Client: The target is an HPF/RaiA family ribosome-associated protein from Bacteroidota, possibly a single domain: MKIQFNTDKTIIGDERHEDFFTSQIATELDRFQSHISRIEAHLSDENGKKKGIGDMRCLLEARIEGKQPIAVSFQANTMEQAVSGALEKLKASLNTIIGHMQNH

The starting binder is a nanobody, numbered sequentially along its chain: QVQLVESGGGLVQPRGSLRLSCAASGFTFSDYLMSWYRQAPGKEREMVSTISSLKDRTNYSDSVKGRFTISRDNAKNTVYLHMNSLKPEDTAVYYCNALMGRNSPWGQGTQVTVSS

Computed backbone of the complex, before any changes:
Amino acid sequence: MKIQFNTDKTIIGDERHEDFFTSQIATELDRFQSHISRIEAHLSDENGKKKGIGDMRCLLEARIEGKQPIAVSFQANTMEQAVSGALEKLKASLNTIIGHMQNH
Amino acid sequence: QVQLVESGGGLVQPRGSLRLSCAASGFTFSDYLMSWYRQAPGKEREMVSTISSLKDRTNYSDSVKGRFTISRDNAKNTVYLHMNSLKPEDTAVYYCNALMGRNSPWGQGTQVTVSS
């Protein structure tokens, strides 16, 4: 499972924080990794005119073998909350899709 | 106004220990991932350790893994760095910072000096 993590130009971060979130994504999606070829994660600052605290969005796109990609997004006050919320939504969608495959 | 105040640095012998503290104010501390950084003279500031808002995930640079422990007390708005087995190469000014996704001010830092 390949993970690509991107932030928009207005977010101040460094490669070490990307590693933190990439590791989280890999760990939380590990039980699905046999079905997922690629995860794309995009973190952006949504409605801030002054780029202050709040209004982060995480978009996750999962490329699934033999299926159309799944995309989810979650908006929250912090980067960590946005990433965690998007992961919860993606896991719920993956459970449904993988469950249908297993139920035959 | 966001403020970060580091403390607990000092002069210590090799293989000694120190505990750094960072008092935070001006934001909802318990919502944010917190990091410790350090900067030695003539070098770039480097991340040392990060702890999640719920304390369930931590990360360490390879140079400090196994020797340093990050922790936090959300009721006191404080993040800690417990430093054990200190080496001369750990000599630096240590800073904490919150991952806010935009400009977060740096504090003055706290000096750690490890001498033989």

Consultant: All structures and outcomes here are model predictions, untested by experiment.

Client: The binder's L33, in CDR1, rests against the target's F20 and F21. Would L33Y help or hurt the interaction?

Consultant: It is predicted to hurt badly. The variant has no reliable docked position, so its contacts are unknown. Tyrosine may be too bulky beside those rings. The starting design remains our reference, the best so far.

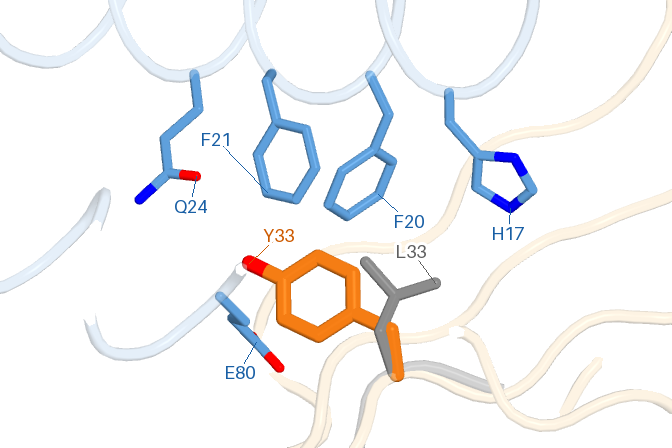
L33Y laid onto the earlier pose near target H17, F20, F21 and E80, with the old side chain gray, the new one orange and target residues blue. Throughout, dashed lines are the polar contacts of just the one model drawn; the text goes by what most predictions agree on, which may be fewer bonds.

Client: Would L33F, facing the same phenylalanines, hurt the binder's grip?

Consultant: Yes, predicted binding weakens sharply, again without a trustworthy pose. Dropping the hydroxyl brings no rescue, which points toward the ring itself as the problem.

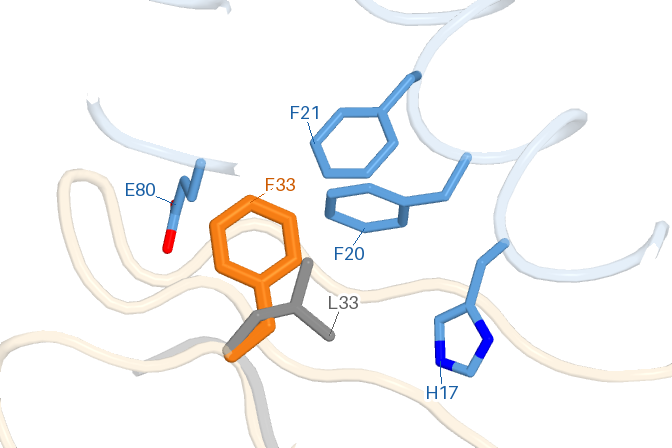
L33F laid onto the earlier pose near target H17, F20, F21 and E80.

Client: In CDR2, the binder's T50 touches target F20. Could T50I give a tighter hold?

Consultant: Yes, the modelled hold is tighter. Isoleucine keeps F20 and reaches the target's R16 and H17, probably because its longer, nonpolar side chain covers more of that helix. Binder R57 also gains a hydrogen bond to F20's backbone, and binder N59 meets R16. T50I joins the reference.

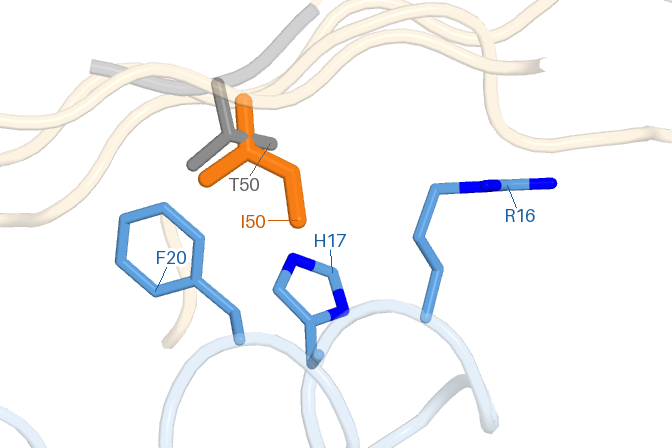
T50I beside target R16, H17 and F20.

Client: The next step pairs S35D with L99Y. Binder S35, in CDR1, hydrogen-bonds to target H17, while L99, in CDR3, touches H17, F21 and M79. Does the pair help or hurt?

Consultant: It helps, by prediction. D35 keeps the H17 bond. Y99 lies against the target's I11, D45, M56 and M79 and hydrogen-bonds to D45, while binder N59 gains a bond to target D19. Tyrosine may suit this mixed hydrophobic and polar patch, and aspartate may be a better partner for histidine, but this step cannot divide the credit. Both enter the reference.

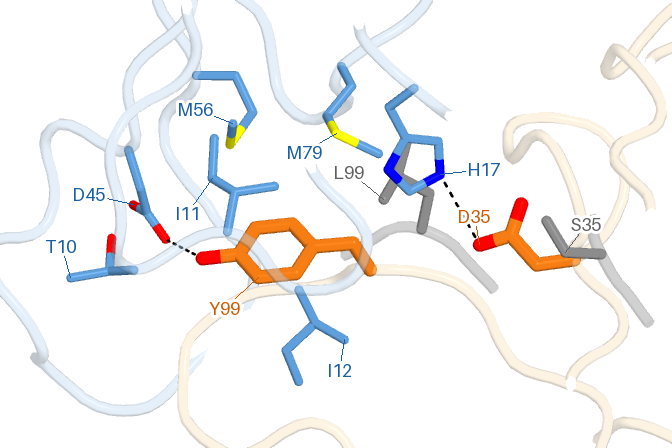
S35D and L99Y among target I11, H17, D45, M56 and M79.

Client: In the binder's CDR3, M100 makes a backbone-to-backbone hydrogen bond with target G54, and G101 grazes target D45 and G52. Would M100N with G101S hurt the grip?

Consultant: Yes, binding is expected to weaken. The G54 bond disappears, N100 only brushes target M79, and S101 makes glancing contacts around I11, D45 and M56. Binder Y99 trades I11 for I12, H17 and F21, while binder R57 and N59 lose their bonds to target Q24 and D19. The loop seems to settle differently, though either substitution could be responsible.

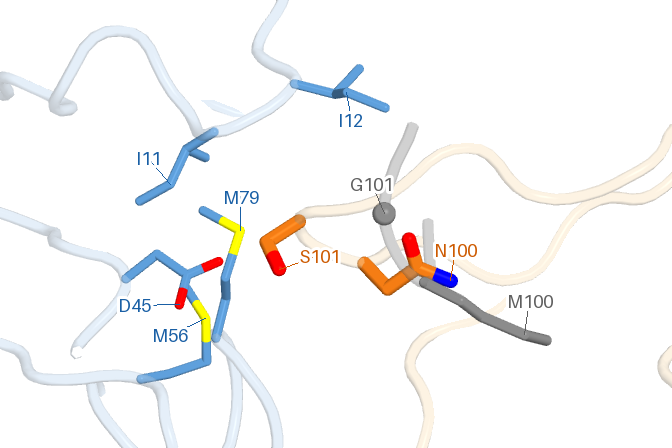
M100N and G101S near target I11, I12, D45, M56 and M79, with the old binder laid onto the new pose.

Client: In the current reference, binder L33 touches target F20 and M79. Could L33F tighten the hold in this setting?

Consultant: No, the predicted hold is far looser. The ring meets target H17, F20, F21 and E80, and new contacts appear nearby, but the bonds to Q24 and D19 vanish, as does binder M47's contact with H17. As with the earlier aromatics here, the bulk probably disturbs how the binder sits.

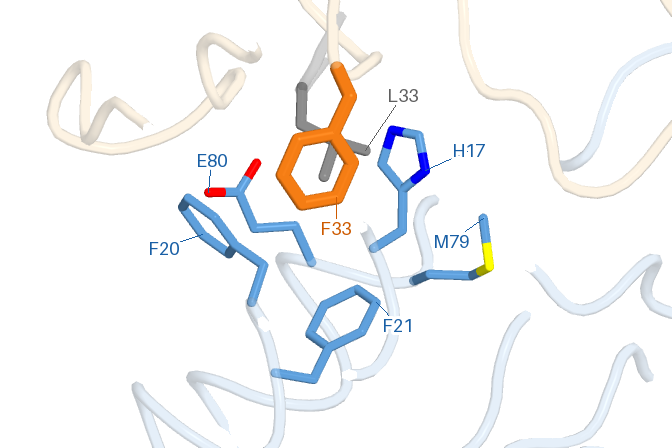
L33F among target H17, F20, F21, M79 and E80.

Client: Binder Y99 contacts target I11, M56 and M79, and both touches and hydrogen-bonds to D45. Would Y99V help or hurt?

Consultant: It hurts in the model. Valine touches just H17 and M79, apparently too short to span the patch and unable to bond with D45. Binder Y37 gains a bond to target D14, but the one from binder N59 to target D19 goes.

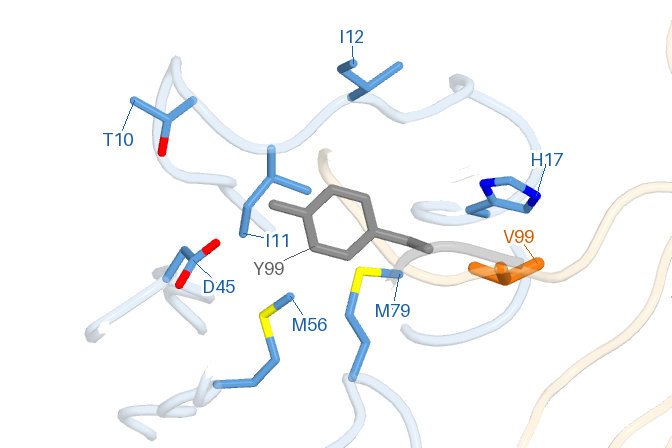
Y99V near target I11, H17, D45, M56 and M79.

Client: Would Y99W, replacing that same tyrosine with a larger ring, hurt the grip?

Consultant: Yes, computed binding is weaker. Tryptophan keeps target I11 and M79 and adds H17 and F21, but loses M56 and D45, and the D19 bond goes again. Aromatic bulk alone seems no substitute for a well-placed hydroxyl.

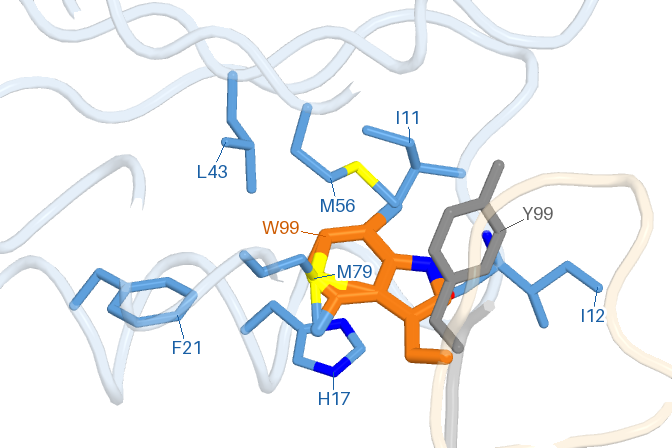
Y99W among target I11, H17, F21, M56 and M79.

Client: Binder T58, in CDR2, only skims target F20. Could T58I give a tighter hold?

Consultant: No, the predicted hold stays similar. Isoleucine skims F20 too, so the extra hydrophobic surface probably has little to cover. The reference keeps T58.

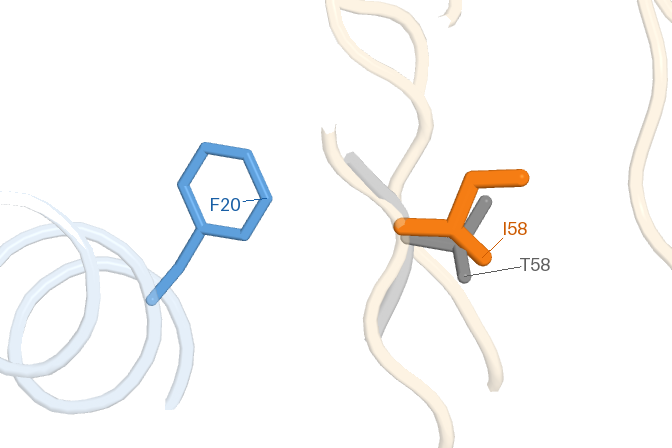
T58I near target F20.

Client: Binder Y32, in CDR1, leans on target T78. Would Y32L help or hurt?

Consultant: The prediction is that it hurts. Leucine retains T78 and adds the target's I53, so local contacts don't explain the decline. Changes elsewhere may matter: binder M47, N59 and Y99 lose their links to target H17, D19 and I11, respectively, although other contacts form.

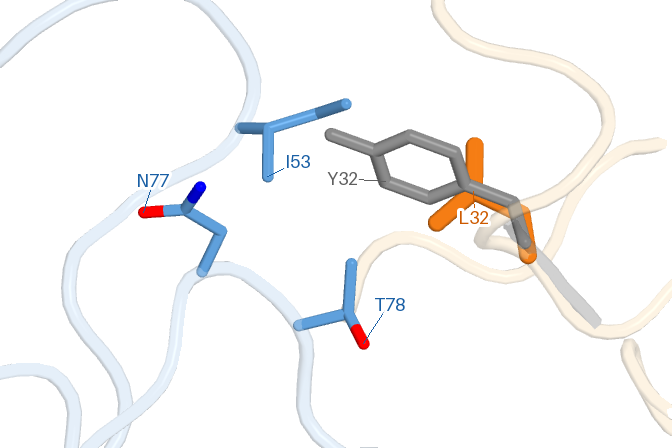
Y32L near target I53, N77 and T78.

Client: Back to the binder's Y99, which spans target I11, D45, M56 and M79. Would Y99M hurt the grip?

Consultant: Yes, expected binding falls steeply. Methionine touches target I12, H17 and M79, and the bonds to D45 and D19 are lost. A flexible, nonpolar chain presumably supplies neither tyrosine's flat face nor its polar tip.

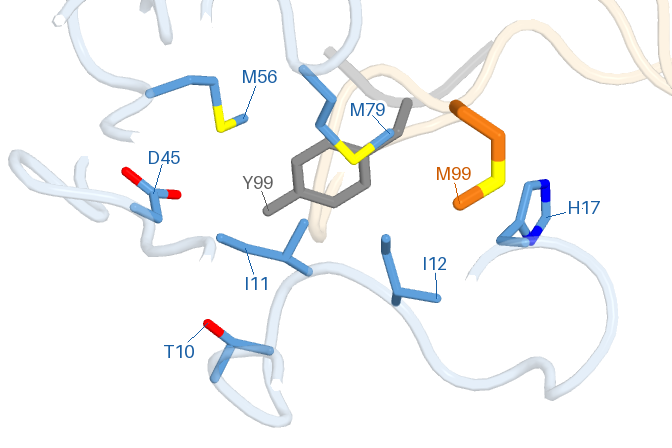
Y99M near target I11, I12, H17, D45, M56 and M79.

Client: Binder K55, in CDR2, has no lasting contact with the target. Could K55G give a tighter hold?

Consultant: Yes, a tighter hold is predicted. Glycine makes no lasting contact either, so the interface offers no explanation. It can adopt backbone angles that other residues resist, which might ease the CDR2 turn, but that is conjecture. K55G is carried into the reference.

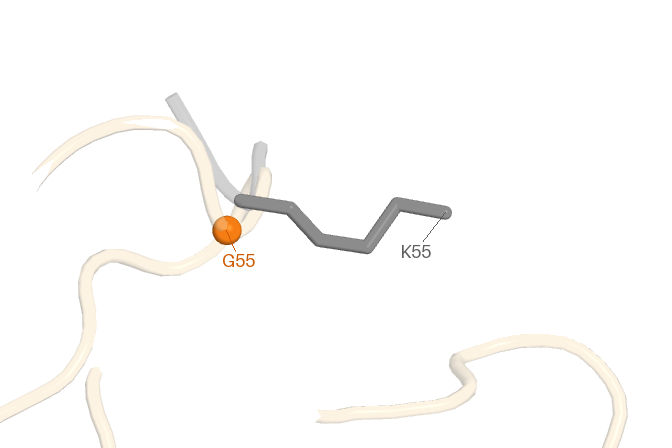
K55G, with no target residue close enough to be drawn.

Client: Binder I50 covers target R16, H17 and F20, and binder G101 grazes target D45. Would I50V together with G101E help or hurt?

Consultant: The model has them hurting greatly. The shorter valine loses R16, E101 puts a negative charge near the target's D55, and the D19 bond disappears. Reduced packing and charge repulsion are both plausible causes, and this step cannot separate them.

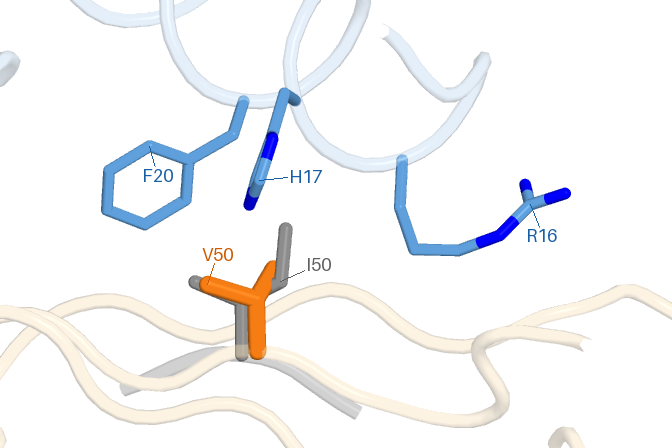
I50V beside target R16, H17 and F20.

Client: Would Y99I hurt the grip, replacing the tyrosine that reaches target I11, D45, M56 and M79?

Consultant: Yes, predicted binding is much weaker. Like valine, isoleucine touches only H17 and M79, and the D19 bond is lost. Every replacement for this tyrosine gives up D45 and M56, suggesting that those contacts matter, though they don't explain why isoleucine and methionine fare worst.

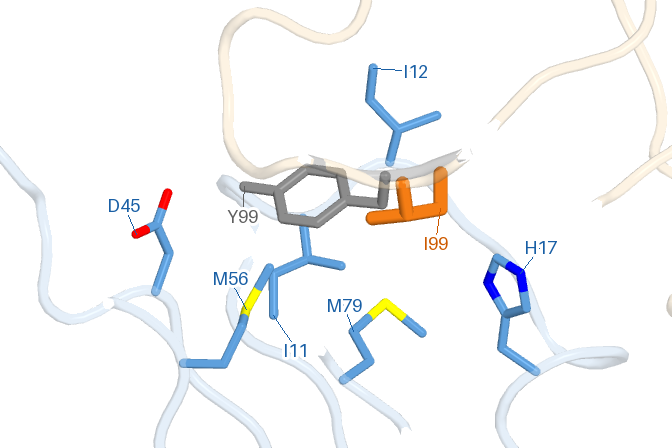
Y99I near target I11, H17, D45, M56 and M79.

Client: Binder S52, in CDR2, lightly touches target F20 and E80. Could S52K give a tighter hold?

Consultant: No, the computed hold is much looser. Lysine presses against both and forms a salt bridge with E80, but binder R57 loses its bond to F20's backbone. The long side chain may crowd its neighbors, costing more than the charge pairing returns.

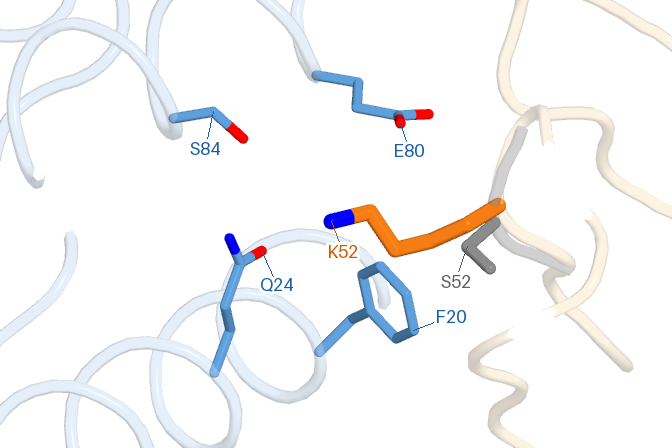
S52K near target F20, Q24, E80 and S84.

Client: Would S52L, an uncharged replacement for that serine near target F20 and E80, help or hurt?

Consultant: It is expected to hurt severely. Leucine also makes fuller contact with both, yet the bonds to F20's backbone and D19 are lost. Since charged and nonpolar replacements fare alike, size is the likelier problem.

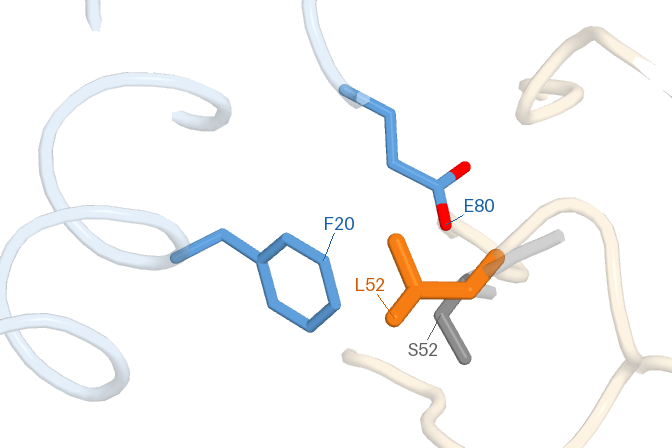
S52L beside target F20 and E80.

Client: Binder D35 hydrogen-bonds to target H17. Would D35N hurt the grip?

Consultant: Yes, modelled binding weakens dramatically. Asparagine still bonds to H17, so the contacts alone don't account for it. The two side chains are similar in shape, suggesting that aspartate's negative charge matters, perhaps by strengthening the pairing with histidine.

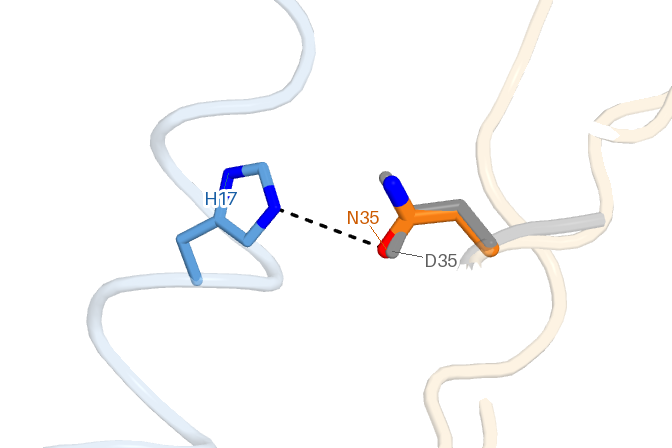
D35N beside target H17.

Client: Which design comes out best overall?

Consultant: The reference carrying S35D, T50I, K55G and L99Y. It has a confidently modelled interface and is predicted to bind far better than the start: QVQLVESGGGLVQPRGSLRLSCAASGFTFSDYLMDWYRQAPGKEREMVSIISSLGDRTNYSDSVKGRFTISRDNAKNTVYLHMNSLKPEDTAVYYCNAYMGRNSPWGQGTQVTVSS

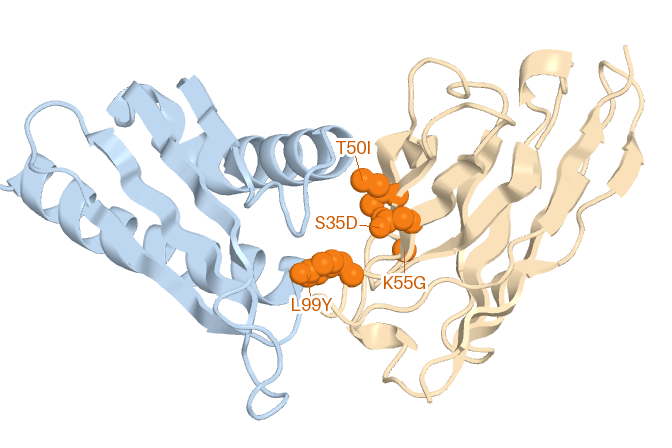
The final complex, with the target pale blue, the binder pale orange and side chains that differ from the start as orange spheres.

Client: What does this target want from a binder?

Consultant: The predictions favor hydrophobic coverage of its R16, H17 and F20 helix, backed by well-placed polar groups. That means isoleucine at binder position 50, alongside framework M47, and aspartate at 35 facing H17. At 99 they favor tyrosine, which spans target I11, M56 and M79 while bonding to D45.

Around that core, binder L33 meets target F21 and M79, Y32 meets T78, and S53 bonds to E80. Binder R57 bonds to F20's backbone and N59 to D19, links often lost in designs predicted to be weaker. Glycine is favored at binder position 55 despite making no steady contact, while 58 accepts threonine or isoleucine.

The predictions argue against aromatic rings at binder position 33, bulky side chains at 52, neutralizing D35, and replacing Y32 or Y99. Changes to M100 and G101 call for caution, especially an acid near target D55, though the evidence comes only from paired substitutions. Throughout, added contacts appear worthwhile only when the surrounding interface stays in place.